Target, flagellin from Bacillota: MRINHNIQALNAYRNLNQTMNDTSKSLEKLSSGLRINRAADDAAGLAISEKMRSQIRGLEMAERNALDGISLIQTAEGALASTHDILQRMRELAVQSSNGTLEPEDREAIQAEADALTEEIDRIAETTQFNNKVLMDGTAASGFLFQIGANQGEDITLTLENMDAGSLGISGLALDSATPSGAITTIDTAIERVSEQRSKLGAFQNRLEHTVTNLQSANENLTAAESRIRDLDMAKEMSQFTRNNILNQAGQAMLAQANQLPQGILQLLQ

Starting binder: MEEMIRRLERLIAEADRLLAEASQITEENAERGDIYGEARAAMIYVRIVEAKIKLEQLKEQAEALKAELEREHHQ

Predicted structure:
Amino acid sequence: MRINHNIQALNAYRNLNQTMNDTSKSLEKLSSGLRINRAADDAAGLAISEKMRSQIRGLEMAERNALDGISLIQTAEGALASTHDILQRMRELAVQSSNGTLEPEDREAIQAEADALTEEIDRIAETTQFNNKVLMDGTAASGFLFQIGANQGEDITLTLENMDAGSLGISGLALDSATPSGAITTIDTAIERVSEQRSKLGAFQNRLEHTVTNLQSANENLTAAESRIRDLDMAKEMSQFTRNNILNQAGQAMLAQANQLPQGILQLLQ
Amino acid sequence: MEEMIRRLERLIAEADRLLAEASQITEENAERGDIYGEARAAMIYVRIVEAKIKLEQLKEQAEALKAELEREHHQ
Repeated sequence: MRINHNIQALNAYRNLNQTMNDTSKSLEKLSSGLRINRAADDAAGLAISEKMRSQIRGLEMAERNALDGISLIQTAEGALASTHDILQRMRELAVQSSNGTLEPEDREAIQAEADALTEEIDRIAETTQFNNKVLMDGTAASGFLFQIGANQGEDITLTLENMDAGSLGISGLALDSATPSGAITTIDTAIERVSEQRSKLGAFQNRLEHTVTNLQSANENLTAAESRIRDLDMAKEMSQFTRNNILNQAGQAMLAQANQLPQGILQLLQ
Repeated sequence: MEEMIRRLERLIAEADRLLAEASQITEENAERGDIYGEARAAMIYVRIVEAKIKLEQLKEQAEALKAELEREHHQ
């Protein structure tokens, strides 16, 4: 097992390194392409316009998907904020229960409130959902895939941990005064897990927000450039349509003779 | 592993610099009426965004692999 695990880790490292080097080479080619902006042949104008339309549609869908990811994260964060507040209240009860002057009736009341708070944490984990998918009951451990680019493989996967009371380690927690520091420590560990998940979500949201900005800028640039190419193509088609209508009018025979070249010559002129 | 993550961070920063350069070239070509130069630079901008997304994926994978290896050394 350890020998196979070392081989798997080495293969994973090689694959990451190879893909990184390939992407670096792609960036170098793109940089060179920016600097070699000669007045190249215009023969690719229609092909460029069609490619641009495909990219515009893809970027629009990618932007929507990134915004959906941000919305999912915000839903999860709101639920985790509530769970965090509940854990803080449980910590207060644990500190209160460590007071040696409490009556048995007061300890029973503290335990009853802690049990109710534990049930509320479970409820939040079971009912927090986005688009009818539960987020924090463990079923999202494989993750949500968001396509955030125009091409296949340009995606991101967000995984969400189980945040119910059992997974946080606080299910059935007893707040007797016998081991008060044990209960506080257990609750502090749960608070740390929730805080770590919230920090992960915040970092992920920041990345998605930057991606949305880049997708919007890319879409705006492409849309403007595509519109200019399309206006040029339409101007050329309207000029040809107008010329053909003049040729079909009576009294325009001189234009018809000048503009009708033999088919073989037109193929050579291409 | 830390060196690979640093290299990925540098490549992401380079991608950001190239995005700014591509945007500037797109605008310059539009101002001088070079419609096809504008379109080419705008398409290159898209390719740089795609490369940046890939680099960020690789950084996340590298950080996950680093975390897995650190757990093995502790247990």

Every structure and binding effect described here is a computational prediction, not a measurement.

## Variant 1: L55F

What happens when L55F puts an aromatic ring on the binder's second helix?

Predicted affinity is essentially unchanged, so the starting design remains the running best. Leucine rests against target T23, while phenylalanine also reaches S24 and L27. Nearby, binder I48 replaces A51 against target L27. The ring appears to fit without offering a clear advantage.

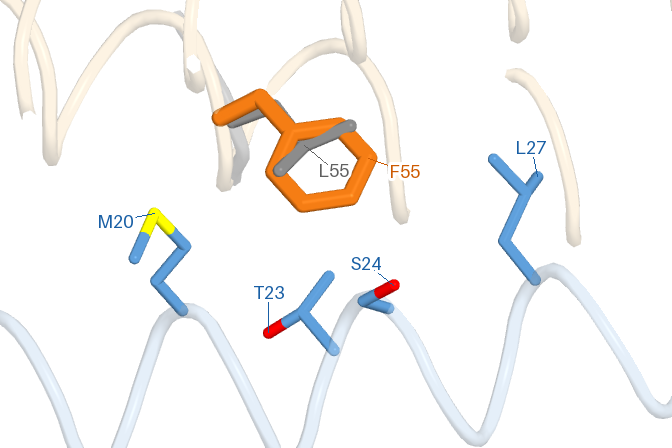
L55F beside target M20, T23, S24 and L27, with the old side chain gray, the new one orange and target residues blue. Throughout, dashed lines are the polar contacts of just the one model drawn; the text goes by what most predictions agree on, which may be fewer bonds.

## Variant 2: Y36A

How does the binder fare with Y36A, near the start of its second helix?

It comes out behind in the prediction, and Y36 stays. Tyrosine lies against target G45, I229 and L232, whereas alanine meets only D42. Losing the ring's hydrophobic contacts probably outweighs the additions elsewhere, including a salt bridge from binder E28 to target R38.

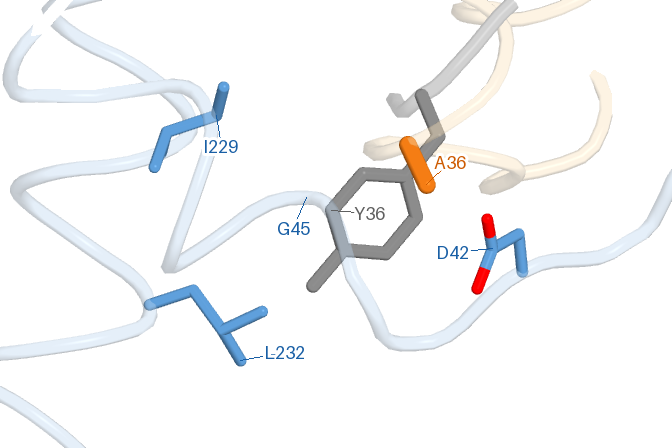
Y36A with target D42, G45, I229 and L232.

## Variant 3: I35G and R40L

What follows from pairing I35G with R40L in the second helix?

Predicted affinity decreases, and neither is kept. Binder I35 sits against target R228 and I229, which glycine only grazes. At position 40, a marginal contact with target R38 gives way to leucine against target A43, and the binder shifts. Glycine removes a hydrophobic side chain and tends to loosen helices, making it a plausible cause, though R40L may contribute.

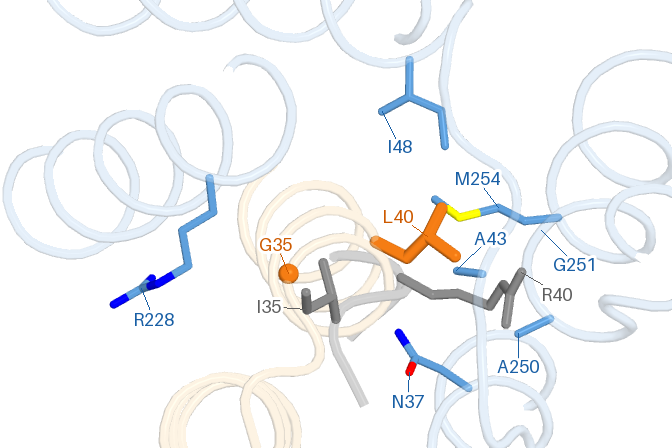
I35G and R40L with target residues including N37, A43, I48 and R228.

## Variant 4: M4I, R7I and V49S

What do M4I and R7I in the first helix do alongside V49S in the second?

They bring a large predicted loss and are dropped. In the running best, binder M4 nestles among target Y13, L16, N17 and M20. Binder R7 touches target M20 and hydrogen-bonds to N21, while binder V49 meets target N214. The variant cannot be placed reliably, so its contacts are unknown and no single substitution can be blamed.

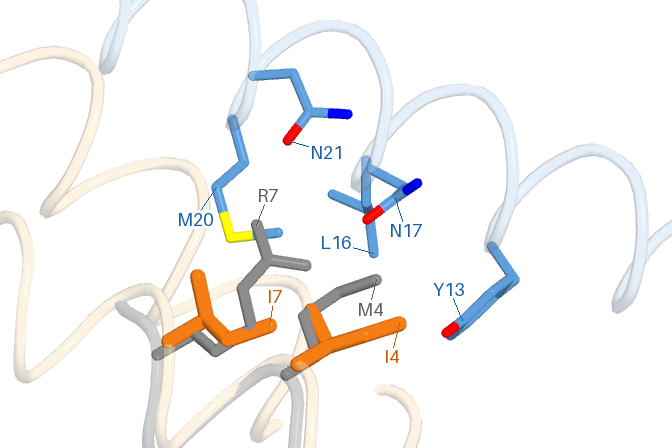
M4I and R7I, laid onto the earlier design's pose, with target Y13, L16, N17, M20 and N21.

## Variant 5: E38W, Q61D and A62W

How does the second helix respond to E38W, Q61D and A62W?

Predicted affinity decreases sharply, and the running best stands. Binder E38 had touched target A225 and formed a salt bridge with R228, while binder Q61 and, faintly, A62 met target L16. Tryptophan cannot supply that salt bridge, and aspartate is a poor neighbor for leucine. Either could matter, but there is no dependable bound structure to check.

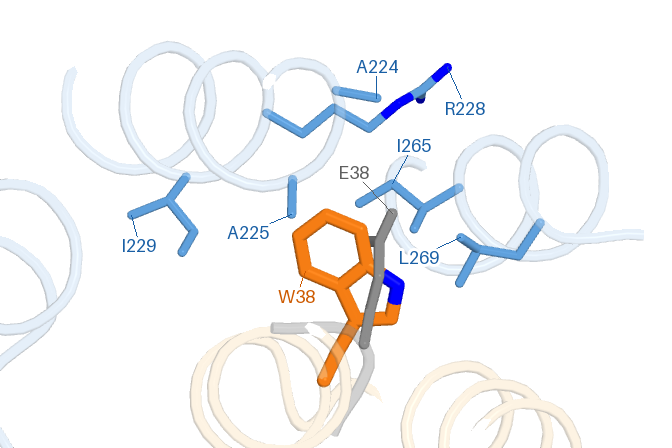
E38W with target residues including A224, A225, R228 and I229.

## Variant 6: A41M and A62H

What if two second-helix alanines grow, through A41M and A62H?

The result is a predicted loss, so both alanines stay. They only brushed target L34 and L16, respectively; methionine now presses against L34, and histidine against Y13 and L16. However, binder A22 loses target L34, binder M4 loses target L16, and binder E38 loses target A225. The larger side chains may be displacing contacts that already served well.

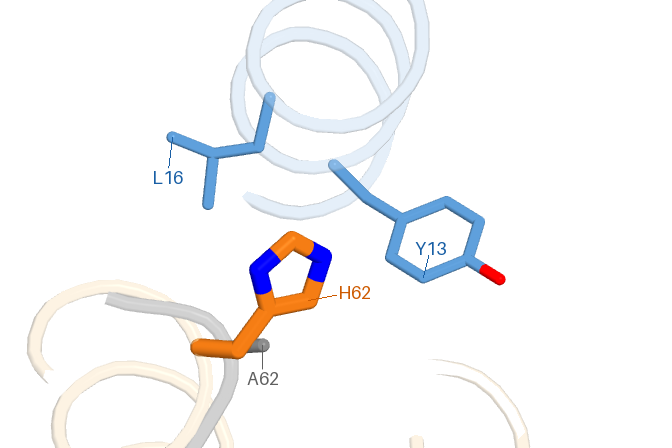
A62H beside target Y13 and L16.

## Variant 7: R7Y and R47T

What comes of replacing an arginine in each helix with R7Y and R47T?

The variant comes out behind in the prediction and is set aside. Tyrosine has no stable partner where binder R7 met target M20 and N21. Threonine keeps the contact with target L30 but loses the hydrogen bond to Q55, and the binder moves. Arginine's long polar reach may matter at either site.

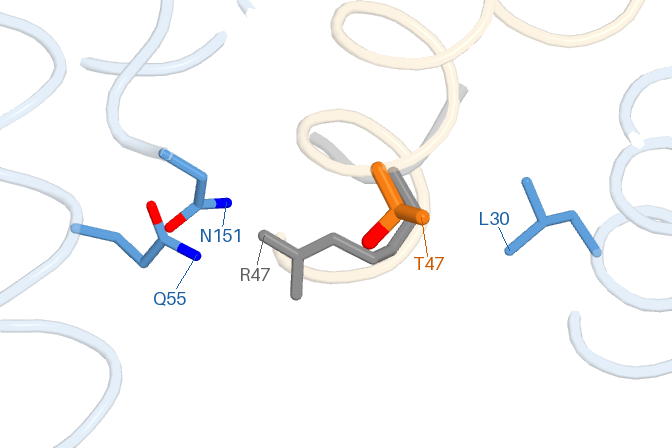
R47T with target L30, Q55 and N151.

## Variant 8: M4F and E38F

Where does a phenylalanine in each helix, M4F with E38F, leave the design?

It falls far behind in the prediction, and the pair is discarded. No trustworthy placement shows what replaces the contacts of binder M4 around target L16, or the salt bridge from binder E38 to target R228. An aromatic residue at 38 has now accompanied two large losses, casting suspicion on that change without isolating it.

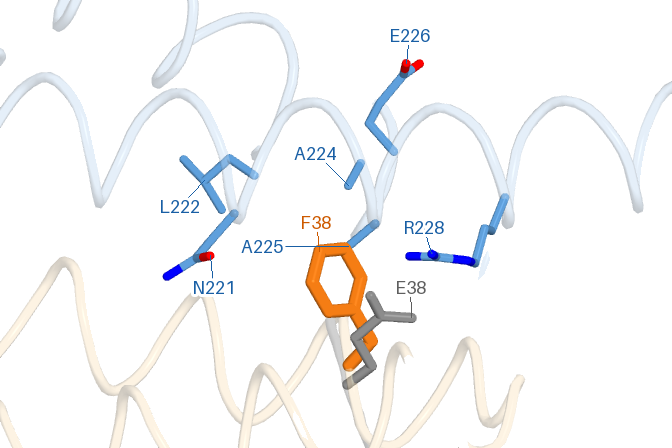
E38F, laid onto the earlier design's pose, with target residues including A224, A225, E226 and R228.

## Variant 9: K59I

What is the effect of K59I, which removes a charge from the second helix?

The prediction is about level, and K59 stays. Lysine has no consistent target contact, and isoleucine only skims target R207. This position probably lies too near the edge of the interface for a hydrophobic side chain to bury much surface.

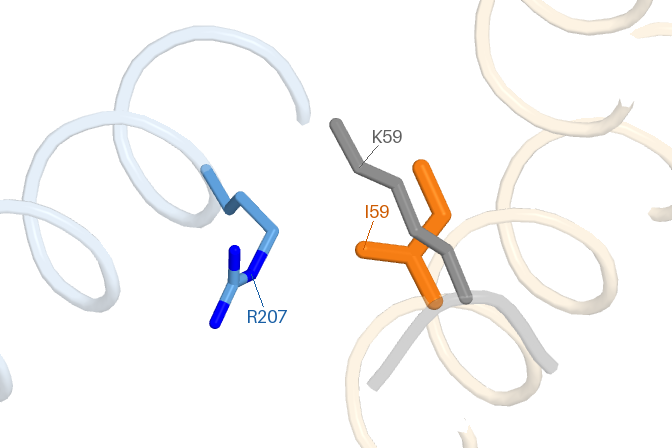
K59I near target R207.

## Variant 10: L8I and M43E

How do L8I in the first helix and M43E in the second compare with the running best?

Predicted affinity holds steady, and neither is adopted. Both side chains at position 8 touch target M20. Glutamate gives up methionine's contacts with target M52, Q55 and L222 for a salt bridge with K51, and binder E63 pairs with target R207. Charge pairing may compensate for the lost packing.

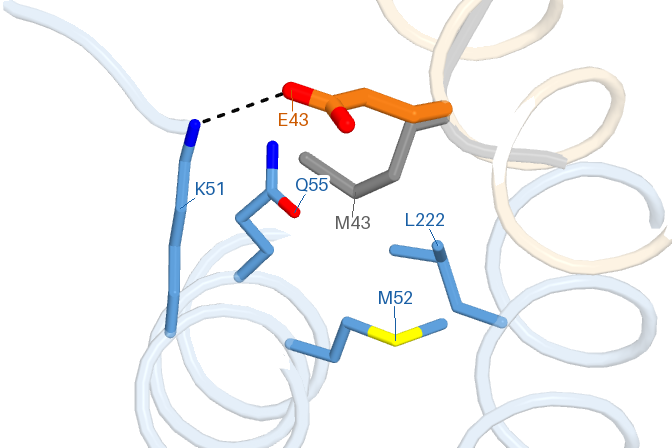
M43E with target K51, M52, Q55 and L222.

## Variant 11: I44M

What happens when I44M exchanges a branched side chain for a flexible one in the second helix?

There is no clear predicted gain or loss, so I44 remains. Both residues lie against target L30, G33 and L34, suggesting that this patch accepts more than one hydrophobic shape.

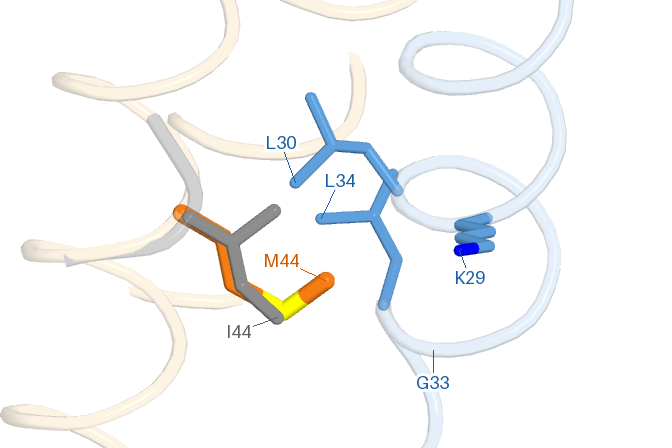
I44M with target K29, L30, G33 and L34.

## Variant 12: L55F, E56Y and Q57K

What do three consecutive second-helix substitutions, L55F, E56Y and Q57K, do together?

Predicted affinity increases, making this the running best. Phenylalanine adds target L27 to leucine's contact with T23. Tyrosine settles against target R207, which glutamate hardly reached. At position 57, glutamine had hydrogen-bonded to the backbone of target G153 and D155; lysine forms a salt bridge with the acidic side chain of D155.

Binder K52 also gains a hydrogen bond to target N214. Because L55F alone was neutral, the benefit probably involves Y56, K57 or the combination.

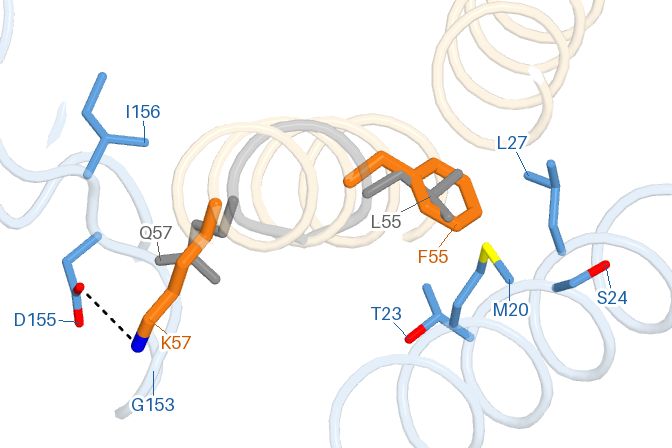
Q57K and L55F with target residues including T23, L27, G153 and D155.

## Variant 13: M4F, L19R and E60D

How does the new running best take M4F and L19R in the first helix, plus E60D in the second?

The two designs are roughly tied in the prediction, and nothing is carried forward. Phenylalanine keeps methionine's contacts with target Y13, L16, N17 and M20. Arginine lies against target N214, which leucine scarcely touched. Aspartate retains the salt bridge to target R207 but loses glutamate's contacts with I156 and T157.

Since F4 is tolerated here, E38F becomes the likelier cause of the loss in variant 8, although the surrounding sequence differs.

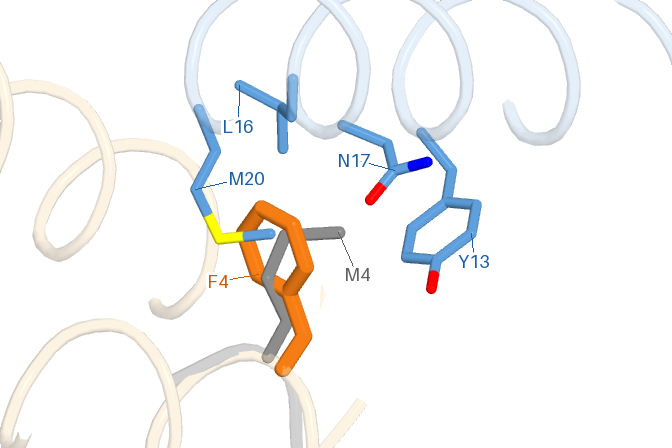
M4F among target Y13, L16, N17 and M20.

## Variant 14: E21K

What does reversing a first-helix charge with E21K do?

Predicted affinity hardly moves, and E21 stays. Glutamate touches target L34 and forms a salt bridge with R35, whereas lysine makes only glancing contact with R35. That bridge apparently contributes little, perhaps because water competes for its charges.

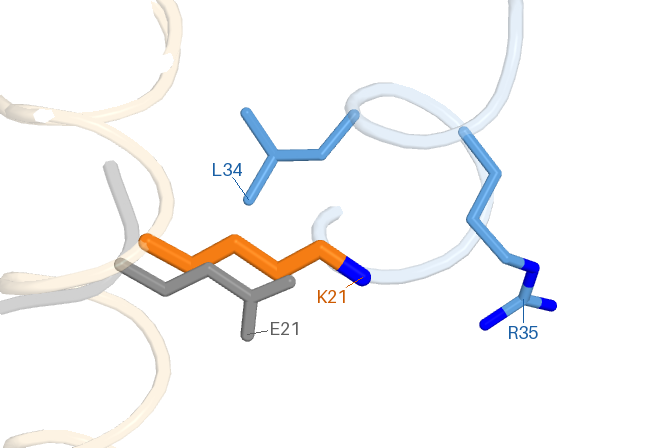
E21K beside target L34 and R35.

## Variant 15: E50H

How does E50H, midway along the second helix, affect the design?

It yields a predicted gain and joins the running best. Glutamate hydrogen-bonded to target N151 but held a negative charge close to target E154. Histidine keeps the N151 bond and adds one to E154. This lone substitution likely helps by turning repulsion into a favorable polar contact.

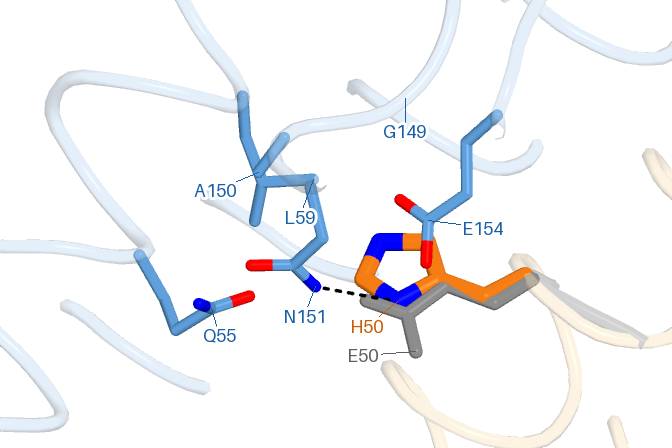
E50H with target residues including G149, A150, N151 and E154.

## Variant 16: M4Y and Y45H

What results from M4Y in the first helix together with Y45H in the second?

The variant comes out ahead in the prediction and becomes the running best. Binder Y4 preserves methionine's contacts with target Y13, L16, N17 and M20, adding a hydrogen bond to the L16 backbone. Binder H45 stays against target S217 and A218 and adds a hydrogen bond to N221, as does binder S23. Each substitution adds a polar link while keeping its packing, so either or both could be responsible.

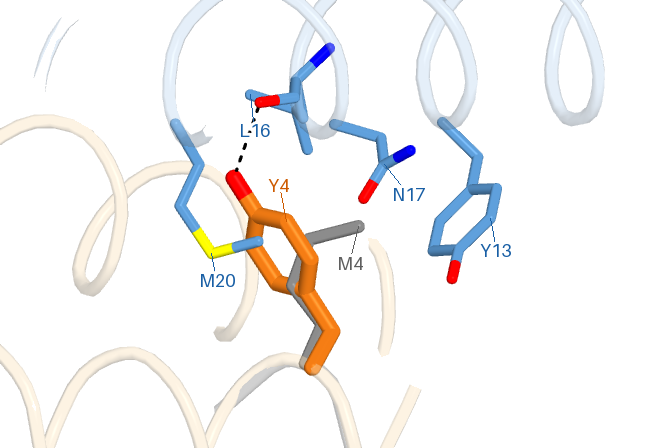
M4Y among target Y13, L16, N17 and M20.

## Variant 17: R32E and H50S

What changes with R32E in the first helix and H50S in the second?

Predicted affinity is much the same, and neither is kept. Position 32 has no lasting target contact in either form. Serine loses histidine's contacts with target G149, A150 and N151 but still hydrogen-bonds to E154. This suggests that E50H helped mainly by replacing a negative charge with a hydrogen-bonding partner for E154, with the ring itself mattering less.

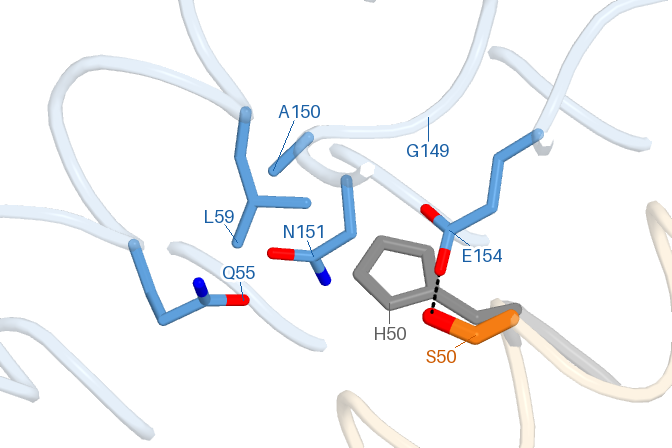
H50S with target residues including G149, A150, N151 and E154.

## What the predictions favor

The best design overall is variant 16, which carries M4Y, Y45H, E50H, L55F, E56Y and Q57K and comes out far ahead of the start in predicted affinity.

Final binder: MEEYIRRLERLIAEADRLLAEASQITEENAERGDIYGEARAAMIHVRIVHAKIKFYKLKEQAEALKAELEREHHQ

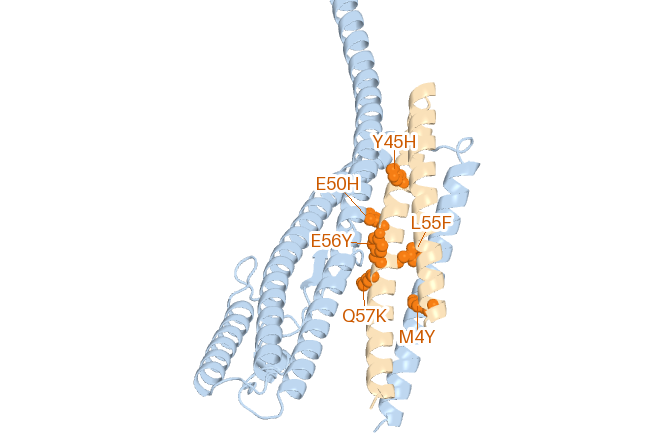
The final complex, with the target pale blue, the binder pale orange and side chains that differ from the start as orange spheres.

The predictions favor a long, largely hydrophobic face. In the confidently modelled final interface, binder Y4, L8, L18, I44, I48, F55 and L58 cover the target from Y13 to L34, while binder I35 and Y36 lie around target I229. Position 36 appears to need more bulk than alanine. Position 4 accepts methionine or an aromatic ring, 44 isoleucine or methionine, and 55 leucine or phenylalanine.

Around that face, they favor polar residues matched to the target. The clearest case is an uncharged hydrogen-bonding side chain at binder position 50, opposite target E154. Binder K57, Y56 and H45, facing target D155, R207 and N221 respectively, are supported only in combinations, as is Y4. The salt bridge from binder E38 to target R228 looks worth preserving, whereas the one from binder E21 appears dispensable.

The predictions argue against an acid at position 50 and alanine at 36. Less certainly, because the substitutions came in groups, they also disfavor aromatic residues at 38, glycine at 35, replacing both R7 and R47, and enlarging A41 and A62 where neighboring binder residues already cover the target.